Varying a minibinder against an eRF1 domain-containing protein

The binder covered a patch of its target, an eRF1 domain-containing protein, where an exposed strand ran beside helices bearing both hydrophobic and charged side chains. The binder itself was a minibinder of 86 residues. All structures came from computation rather than experiment, as did every verdict on whether a mutation strengthened, weakened or preserved binding.

Target sequence: MNTFFNLMATEPARAFYGLKHIEMANEHLAIETLLLSDSLFRSNDIKQRKKYVNLVESIKEQGANVLIFSSMHPSGEQLSLLSGIAAILKFPLHELEDEDMSDSDDADENNESNKK

Starting binder: QPLQLLGIHKNGLLLFFRNESKDSIYLKGIDYETGEDKDKTYKIKGKTKKEIKKVSEDFAKFFKGIDPDLIKYDEKLFDEIVKENN

Folding the sequences together gives this model.
């Protein structure tokens, strides 16, 4: 997990989390290392478990390294806070950065109303 | 401390490993059809690659409905396990 967090700070276009980002990164064959929480495979939703397994198989077939973390360990808890799935990329994908990032707390885009 | 993915069976099993010491490995299987997991540490000192793969296959037999011959293994990881064990 330390390598992942270091990349988020220094090379953010190489470190992504969340199922959507990992699916997009896999379409670009960009995944170097996939990080997973074991809790993804113990949920009550069997369809979701199978979705993660199919994704993992696709990623592994492309030569990526796949790591699993215990959700009962501090590293696994950190990963669960990021939705339980994260990836380190072989090369930066800046287009994924735009999908999910606010470059300044501009989540208040609606606060920039016409008032005043 | 993370585990590495060693093999996948499409009908329900993810198989993971970690080197526990110079002479043992920790194996964990997750049956993603049921959510059940099992784990066990095996002594592998002096074993060949073929024998270590057999250990992994025997471990997989603890899961119902899993044919070890249909598991897609990462063969390079067995080479690394043998190297670490020797």
């Amino acid at each position: 997990m330390n390598t992942f967090f270091n990349l988020m700070a220094t090379e953010p276009a190489r470190a992504f989390y969340g199922l959507k980002h990992i699916e997009m990164a896999n379409e670009h064959l960009a995944i170097e290392t996939l990080l997973l929480s074991d809790s993804l495979f113990r949920s009550n939703d069997i369809k979701q478990r199978k979705k993660y397994v199919n994704l993992v198989e696709s990623i592994k077939e492309q030569g990526a390294n796949v790591l699993i973390f215990s959700s009962m360990h501090p590293s696994g808890e950190q990963l669960s806070l990021l939705s339980g799935i994260a990836a380190i990329l072989k090369f930066p994908l800046h287009e994924l950065e735009d999908e999910d990032m606010s470059d300044s707390d501009d989540a208040d885009e609606n606060n920039e109303s016409n008032k005043k | 401390q993370p585990l590495q993915l060693l093999g996948i069976h499409k009908n329900g099993l993810l198989l993971f490993f970690r080197n526990e010491s110079k002479d043992s490995i920790y194996l964990k299987g997750i049956d993603y059809e049921t959510g059940e997991d099992k784990d066990k540490t095996y002594k592998i000192k002096g074993k060949t690659k073929k024998e270590i793969k057999k250990v992994s296959e025997d471990f997989a037999k603890f899961f119902k409905g899993i044919d070890p011959d249909l598991i897609k293994y990462d063969e390079k990881l067995f080479d690394e396990i043998v190297k670490e064990n020797n």

Each variant was made from the working design, meaning the best one up to that point. All mutations were in the binder.

1. The first variant changed proline 2 to alanine, at a loop position that rested against the target's Leu67 and Phe69. It was predicted to be the stronger binder and became the working design. Ala2 touched the same residues, so the contacts did not explain the gain. Freedom from proline's ring may have let the neighboring strand settle more comfortably.

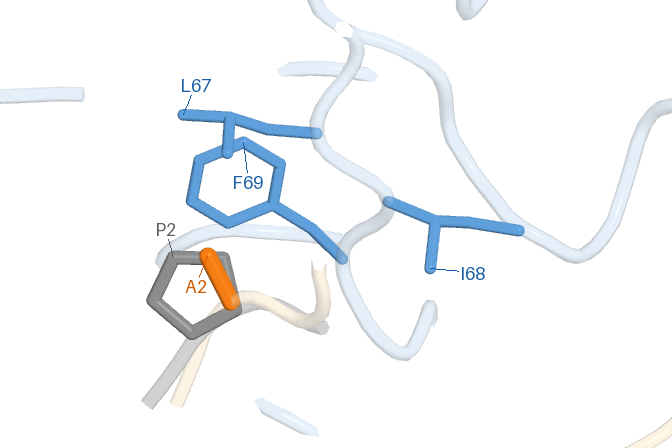
Proline 2 to alanine, with the old side chain in gray, the new one in orange, and target Leu67, Ile68 and Phe69 in blue. In every panel, a dashed line is a polar contact in that particular model; a bond that most other predictions lack is treated as absent in the text.

2. Next came alanine 2 to valine, lysine 10 to leucine and aspartate 37 to threonine. Ala2 lay on target Leu67 and Phe69, while Lys10 and Asp37 formed salt bridges with target Glu57 and Arg42, respectively. The working design remained the better predicted binder. Val2 kept its neighbors, Leu10 merely leaned on Glu57, and Thr37 lost touch with the target. The missing charge pairs may have outweighed a new contact between binder Tyr32 and target Lys50, but no mutation was isolated.

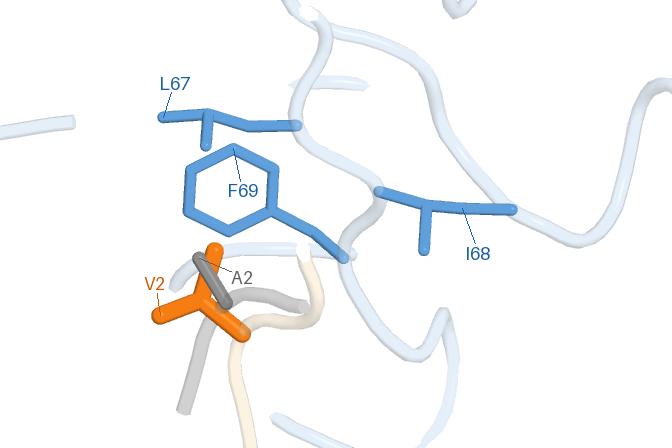
Alanine 2 to valine, beside target Leu67, Ile68 and Phe69.

3. Alanine 2 to valine and lysine 10 to leucine were then combined with isoleucine 81 to leucine, at a helix position off the interface. Computed binding was weaker than the working design's, and the variant was dropped. Val2 again kept its contacts, Leu81 made none, and the bridge to target Glu57 disappeared. Suspicion fell on the mutations shared with the previous variant, though either could have been responsible.

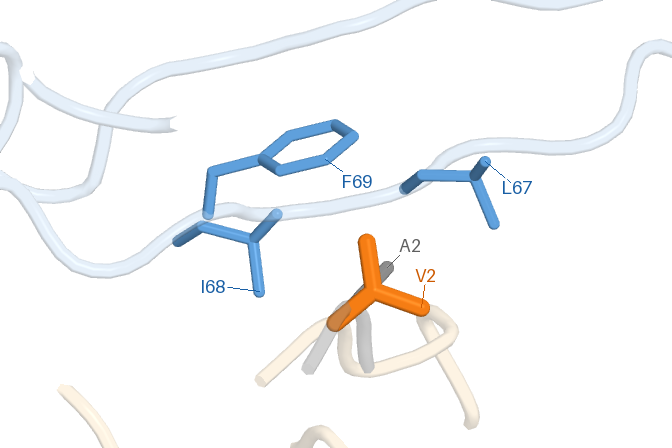
Alanine 2 to valine in this combination, with target Leu67, Ile68 and Phe69.

4. Leucine 3 to arginine altered a first-strand residue that lay against target Ile68 and hydrogen-bonded to it, backbone to backbone. This variant was modelled as the weaker binder and was set aside. Arg3 preserved both interactions, so the likely trouble was chemical: a charged side chain is a poorer companion than leucine for hydrophobic isoleucine.

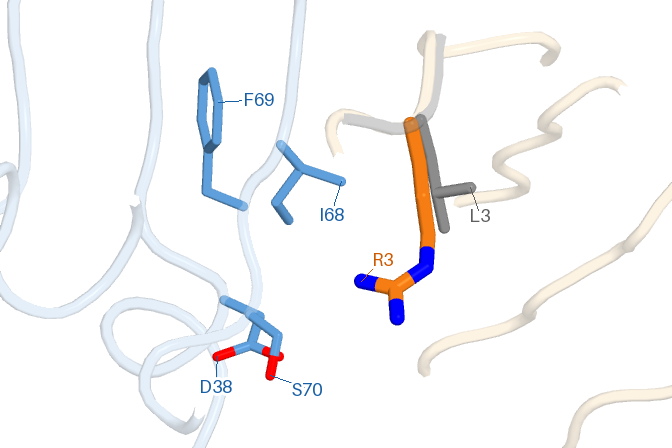
Leucine 3 to arginine, near target Asp38, Ile68, Phe69 and Ser70.

5. Aspartate 74 to tryptophan replaced a loop residue that nestled against target Lys60 in a salt bridge. The working design was predicted to bind far better and stayed. Trp74 found no stable partner, and the bridge from binder Lys72 to target Glu61 also vanished, although binder Ile8 gained contact with target Val56. A bulky neutral ring probably disrupted the loop's charge pairing.

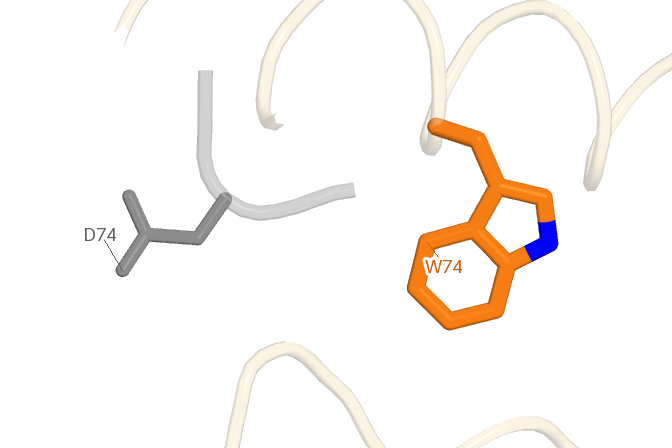
Aspartate 74 to tryptophan, with the old binder superimposed on the new pose.

6. Leucine 5 to histidine changed a first-strand residue that touched target Lys60 and Val66 and paired with the backbone of Val66. Predicted binding fell far below the working design's, so leucine stayed. His5 reached those residues and target Ile68, but the backbone hydrogen bond was gone, as was the bridge from binder Glu33 to target Lys50. The polar ring seemingly fitted too poorly to keep the strands paired.

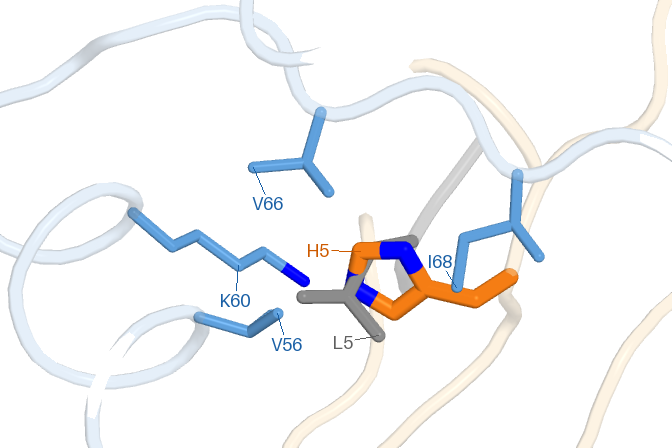
Leucine 5 to histidine, among target Val56, Lys60, Val66 and Ile68.

7. Glutamate 33 to glutamine neutralized a loop residue with a salt bridge to target Lys50 and a backbone hydrogen bond to target Arg49. The variant was computed to bind neither more nor less strongly and was not kept. Gln33 retained the hydrogen bond and lost the bridge, suggesting that this charge pair contributed little.

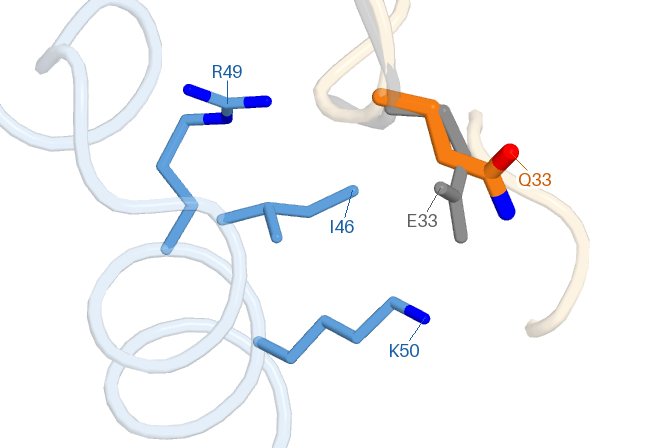
Glutamate 33 to glutamine, beside target Ile46, Arg49 and Lys50.

8. Phenylalanine 17 to isoleucine affected a second-strand residue with no lasting target contact. The variant matched the working design in predicted binding and did not replace it. Ile17 also stayed off the interface, where one hydrophobic side chain apparently served as well as the other.

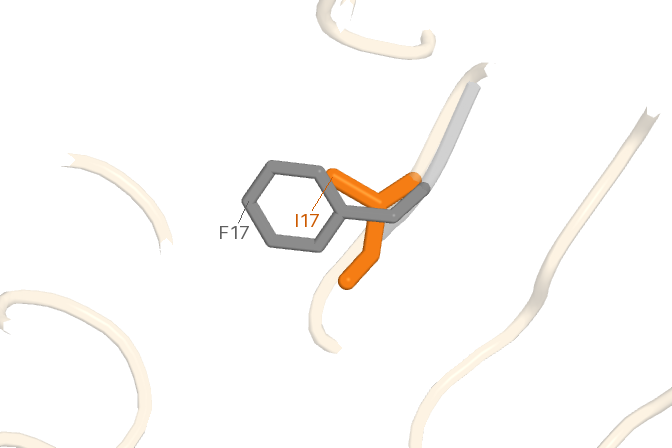
Phenylalanine 17 to isoleucine, with no target residue close enough to show.

9. Serine 56 to threonine added a methyl group in the first helix, at a position that did not engage the target. Modelled binding was on par with the working design's, and serine stayed. Thr56 made no contact either, which probably accounted for the indifference.

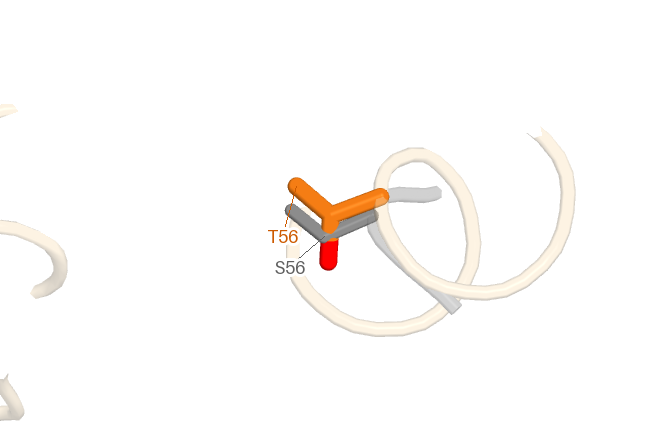
Serine 56 to threonine, with no target residue in view.

10. Tyrosine 32 to tryptophan enlarged a loop residue that sat on target Val53 and made a backbone hydrogen bond to target Arg49. The variant was predicted to be neither stronger nor weaker and was left behind. Trp32 kept both interactions and also reached target Lys50, while binder Glu33 lost its bridge to that lysine. Either aromatic ring seemed to suit the site.

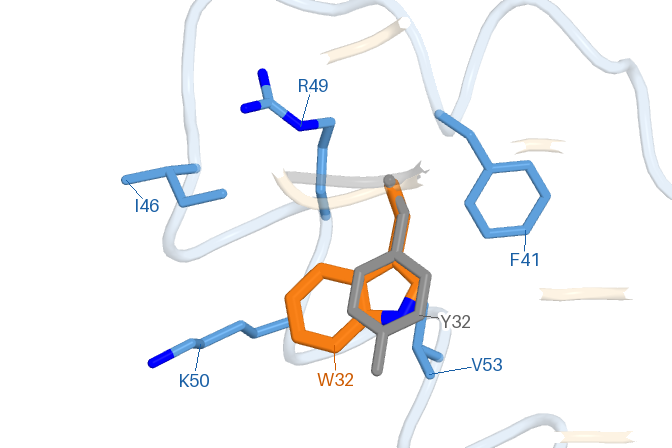
Tyrosine 32 to tryptophan, with target Phe41, Ile46, Arg49, Lys50 and Val53.

11. Tyrosine 26 to valine shrank a third-strand residue that had no steady hold on the target. The variant outperformed the working design in computed binding and took its place. Val26 made no contact either, leaving the gain unexplained by the interface. Valine favors strands, so it may have steadied the binder's own sheet.

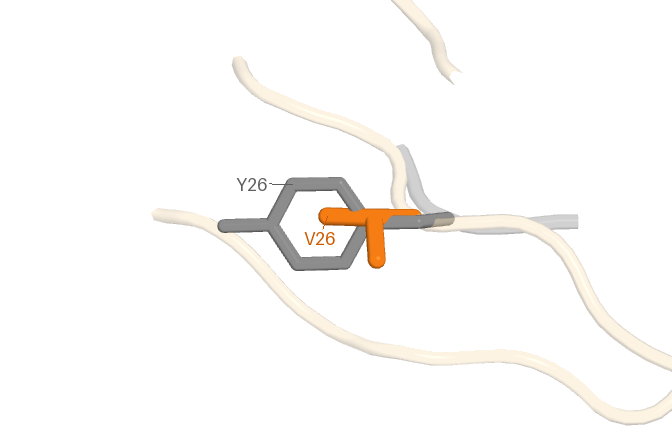
Tyrosine 26 to valine, with no target residue nearby.

12. Aspartate 23 to asparagine removed a charge from a loop position outside the interface. Predicted binding was level with the working design's, and the mutation was not adopted. Asn23 likewise had no target partner, so the charge presumably mattered little.

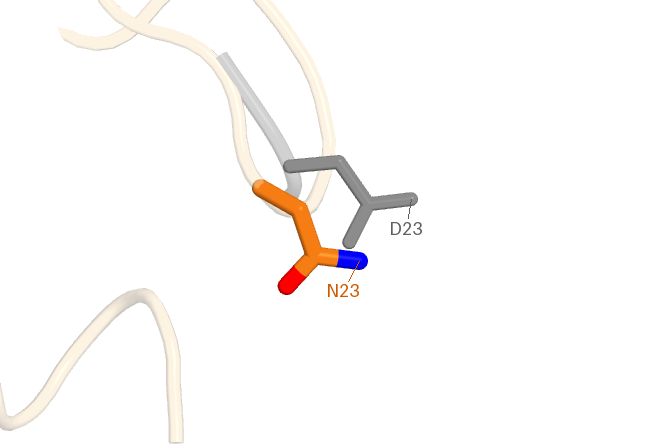
Aspartate 23 to asparagine, with no target residue close enough to draw.

13. Glutamate 51 to aspartate shortened a first-helix side chain with no stable target contact. This variant was the weaker binder in the prediction and was discarded. Asp51 stayed off the target, but binder Gln1 lost contact with target His73, and binder Glu33 lost its seemingly dispensable bridge to target Lys50. Aspartate suits helices less well than glutamate, so the effect may have travelled through the fold.

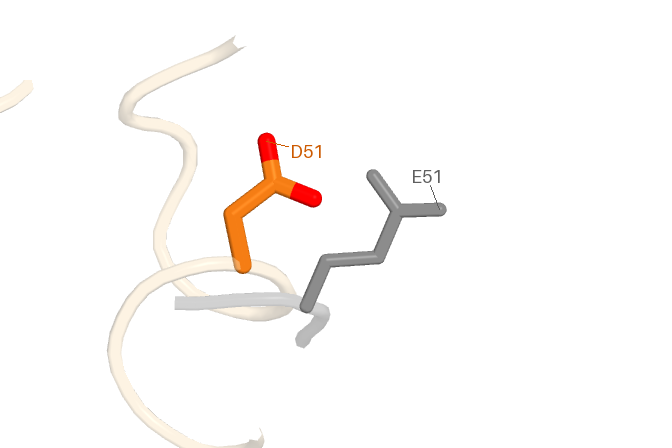
Glutamate 51 to aspartate, with the old binder overlaid on the new pose.

14. Glutamine 1 to serine came with asparagine 11 to aspartate, in a loop, and aspartate 79 to lysine, in the second helix. Of the old residues, only Gln1 touched the target, at His73. The working design was equalled in modelled binding and remained in place. Ser1 only grazed target Ile68, and the others made no contact. The His73 contact appeared expendable, unless opposing effects had cancelled.

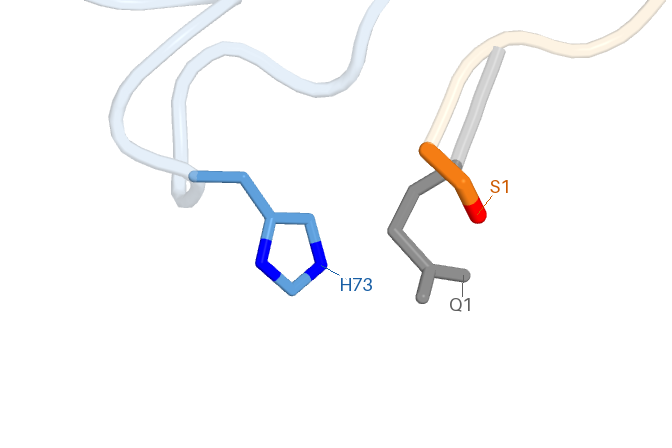
Glutamine 1 to serine, near target His73.

15. Glutamine 1 to serine returned with histidine 9 to serine and phenylalanine 17 to isoleucine. Gln1 lay against target His73, while neither strand residue engaged the target. Predicted binding was stronger than the working design's, and all three mutations were carried forward. Ser1 brushed target Ile68, Ser9 and Ile17 made no contact, and binder Lys28 now pressed against target Asp38. Ser9 was the only untried ingredient, but it was not tested alone, so the credit belonged to the combination.

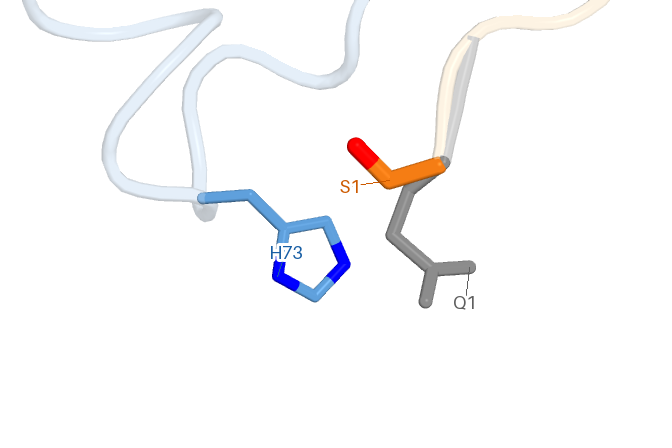
Glutamine 1 to serine in this combination, with target His73.

16. Lysine 28 to arginine changed a third-strand residue that lay against target Asp38 in a salt bridge, close to the like charge of target Arg42. The variant was expected to bind neither better nor worse, and lysine stayed. Arg28 reproduced those interactions, suggesting that either positive side chain would do. Binder Asp37 lost its bridge to Arg42 at no evident cost.

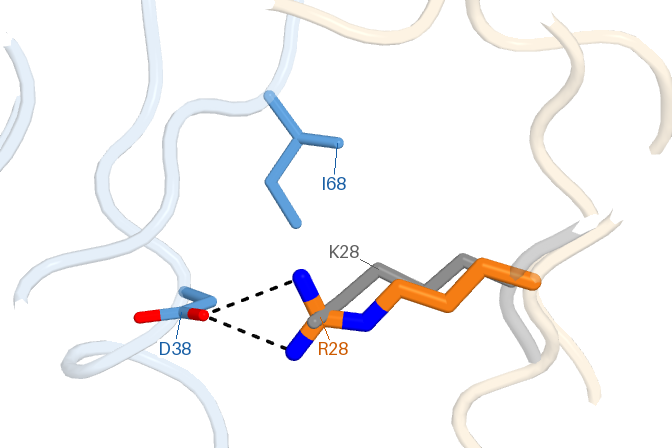
Lysine 28 to arginine, beside target Asp38 and Ile68.

17. Alanine 2 to proline and serine 9 to histidine restored starting residues, alongside lysine 28 to tyrosine. By then Ala2 touched target Phe69, Ser9 had no target partner, and Lys28 paired with target Asp38. The working design was the better predicted binder and was retained. Pro2 contacted target Leu67 and Phe69, His9 made no contact, and Tyr28 traded Asp38 for target Ile68. Both the lost salt bridge and the reversal of earlier mutations could have contributed.

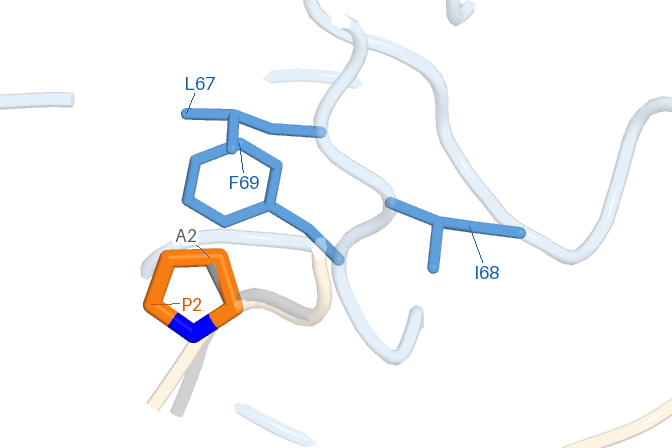
Alanine 2 to proline, with target Leu67, Ile68 and Phe69.

18. Glutamine 4 to aspartate altered a first-strand residue that hydrogen-bonded to target Asn65 and rested on target Leu67. Computed binding was comparable to the working design's, so glutamine stayed. Asp4 only skimmed target Val66 and Leu67, implying that the longer side chain's contacts had added little.

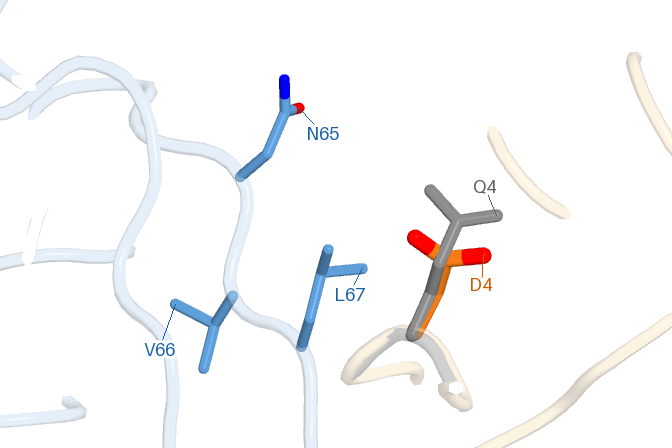
Glutamine 4 to aspartate, beside target Asn65, Val66 and Leu67.

The best design overall was variant 15, which differed from the start by Ser1, Ala2, Ser9, Ile17 and Val26. It was predicted to bind far better than the starting binder, and its interface was modelled with confidence.

Final binder: SALQLLGISKNGLLLFIRNESKDSIVLKGIDYETGEDKDKTYKIKGKTKKEIKKVSEDFAKFFKGIDPDLIKYDEKLFDEIVKENN

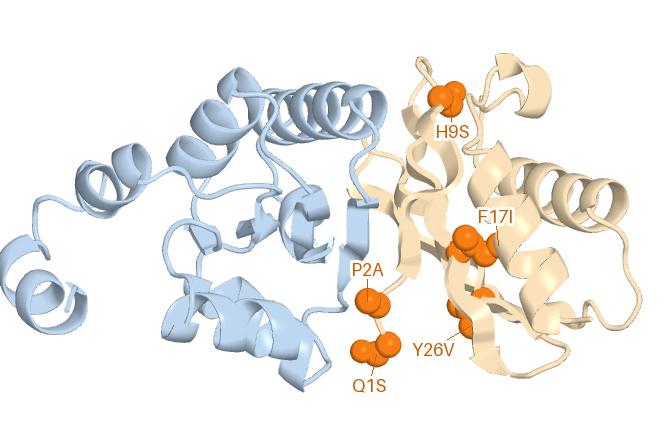
The final complex, with the target in pale blue, the binder in pale orange, and side chains that differ from the start as orange spheres.

The predictions favored a binder whose first strand paired with the target's backbone at Val66 and Ile68, with hydrophobic leucines at binder positions 3 and 5 and a small alanine at position 2. They also favored an acidic residue at 74 facing target Lys60, and accepted lysine or arginine at 28 facing target Asp38, and tyrosine or tryptophan at 32 over target Val53. Binder Leu14, Phe16 and Ile30 covered the target's hydrophobic Phe41, Val53 and Ile68, although they were never varied. Positions off the interface mattered too, with valine preferred at 26 and glutamate at 51.

The charge of binder Glu33 and the side-chain contacts of Gln4 looked optional. What the predictions argued against was a charged or polar replacement for either first-strand leucine, a bulky neutral residue at 74, proline at 2 and, less certainly, combinations that removed the lysine at 10 or 28.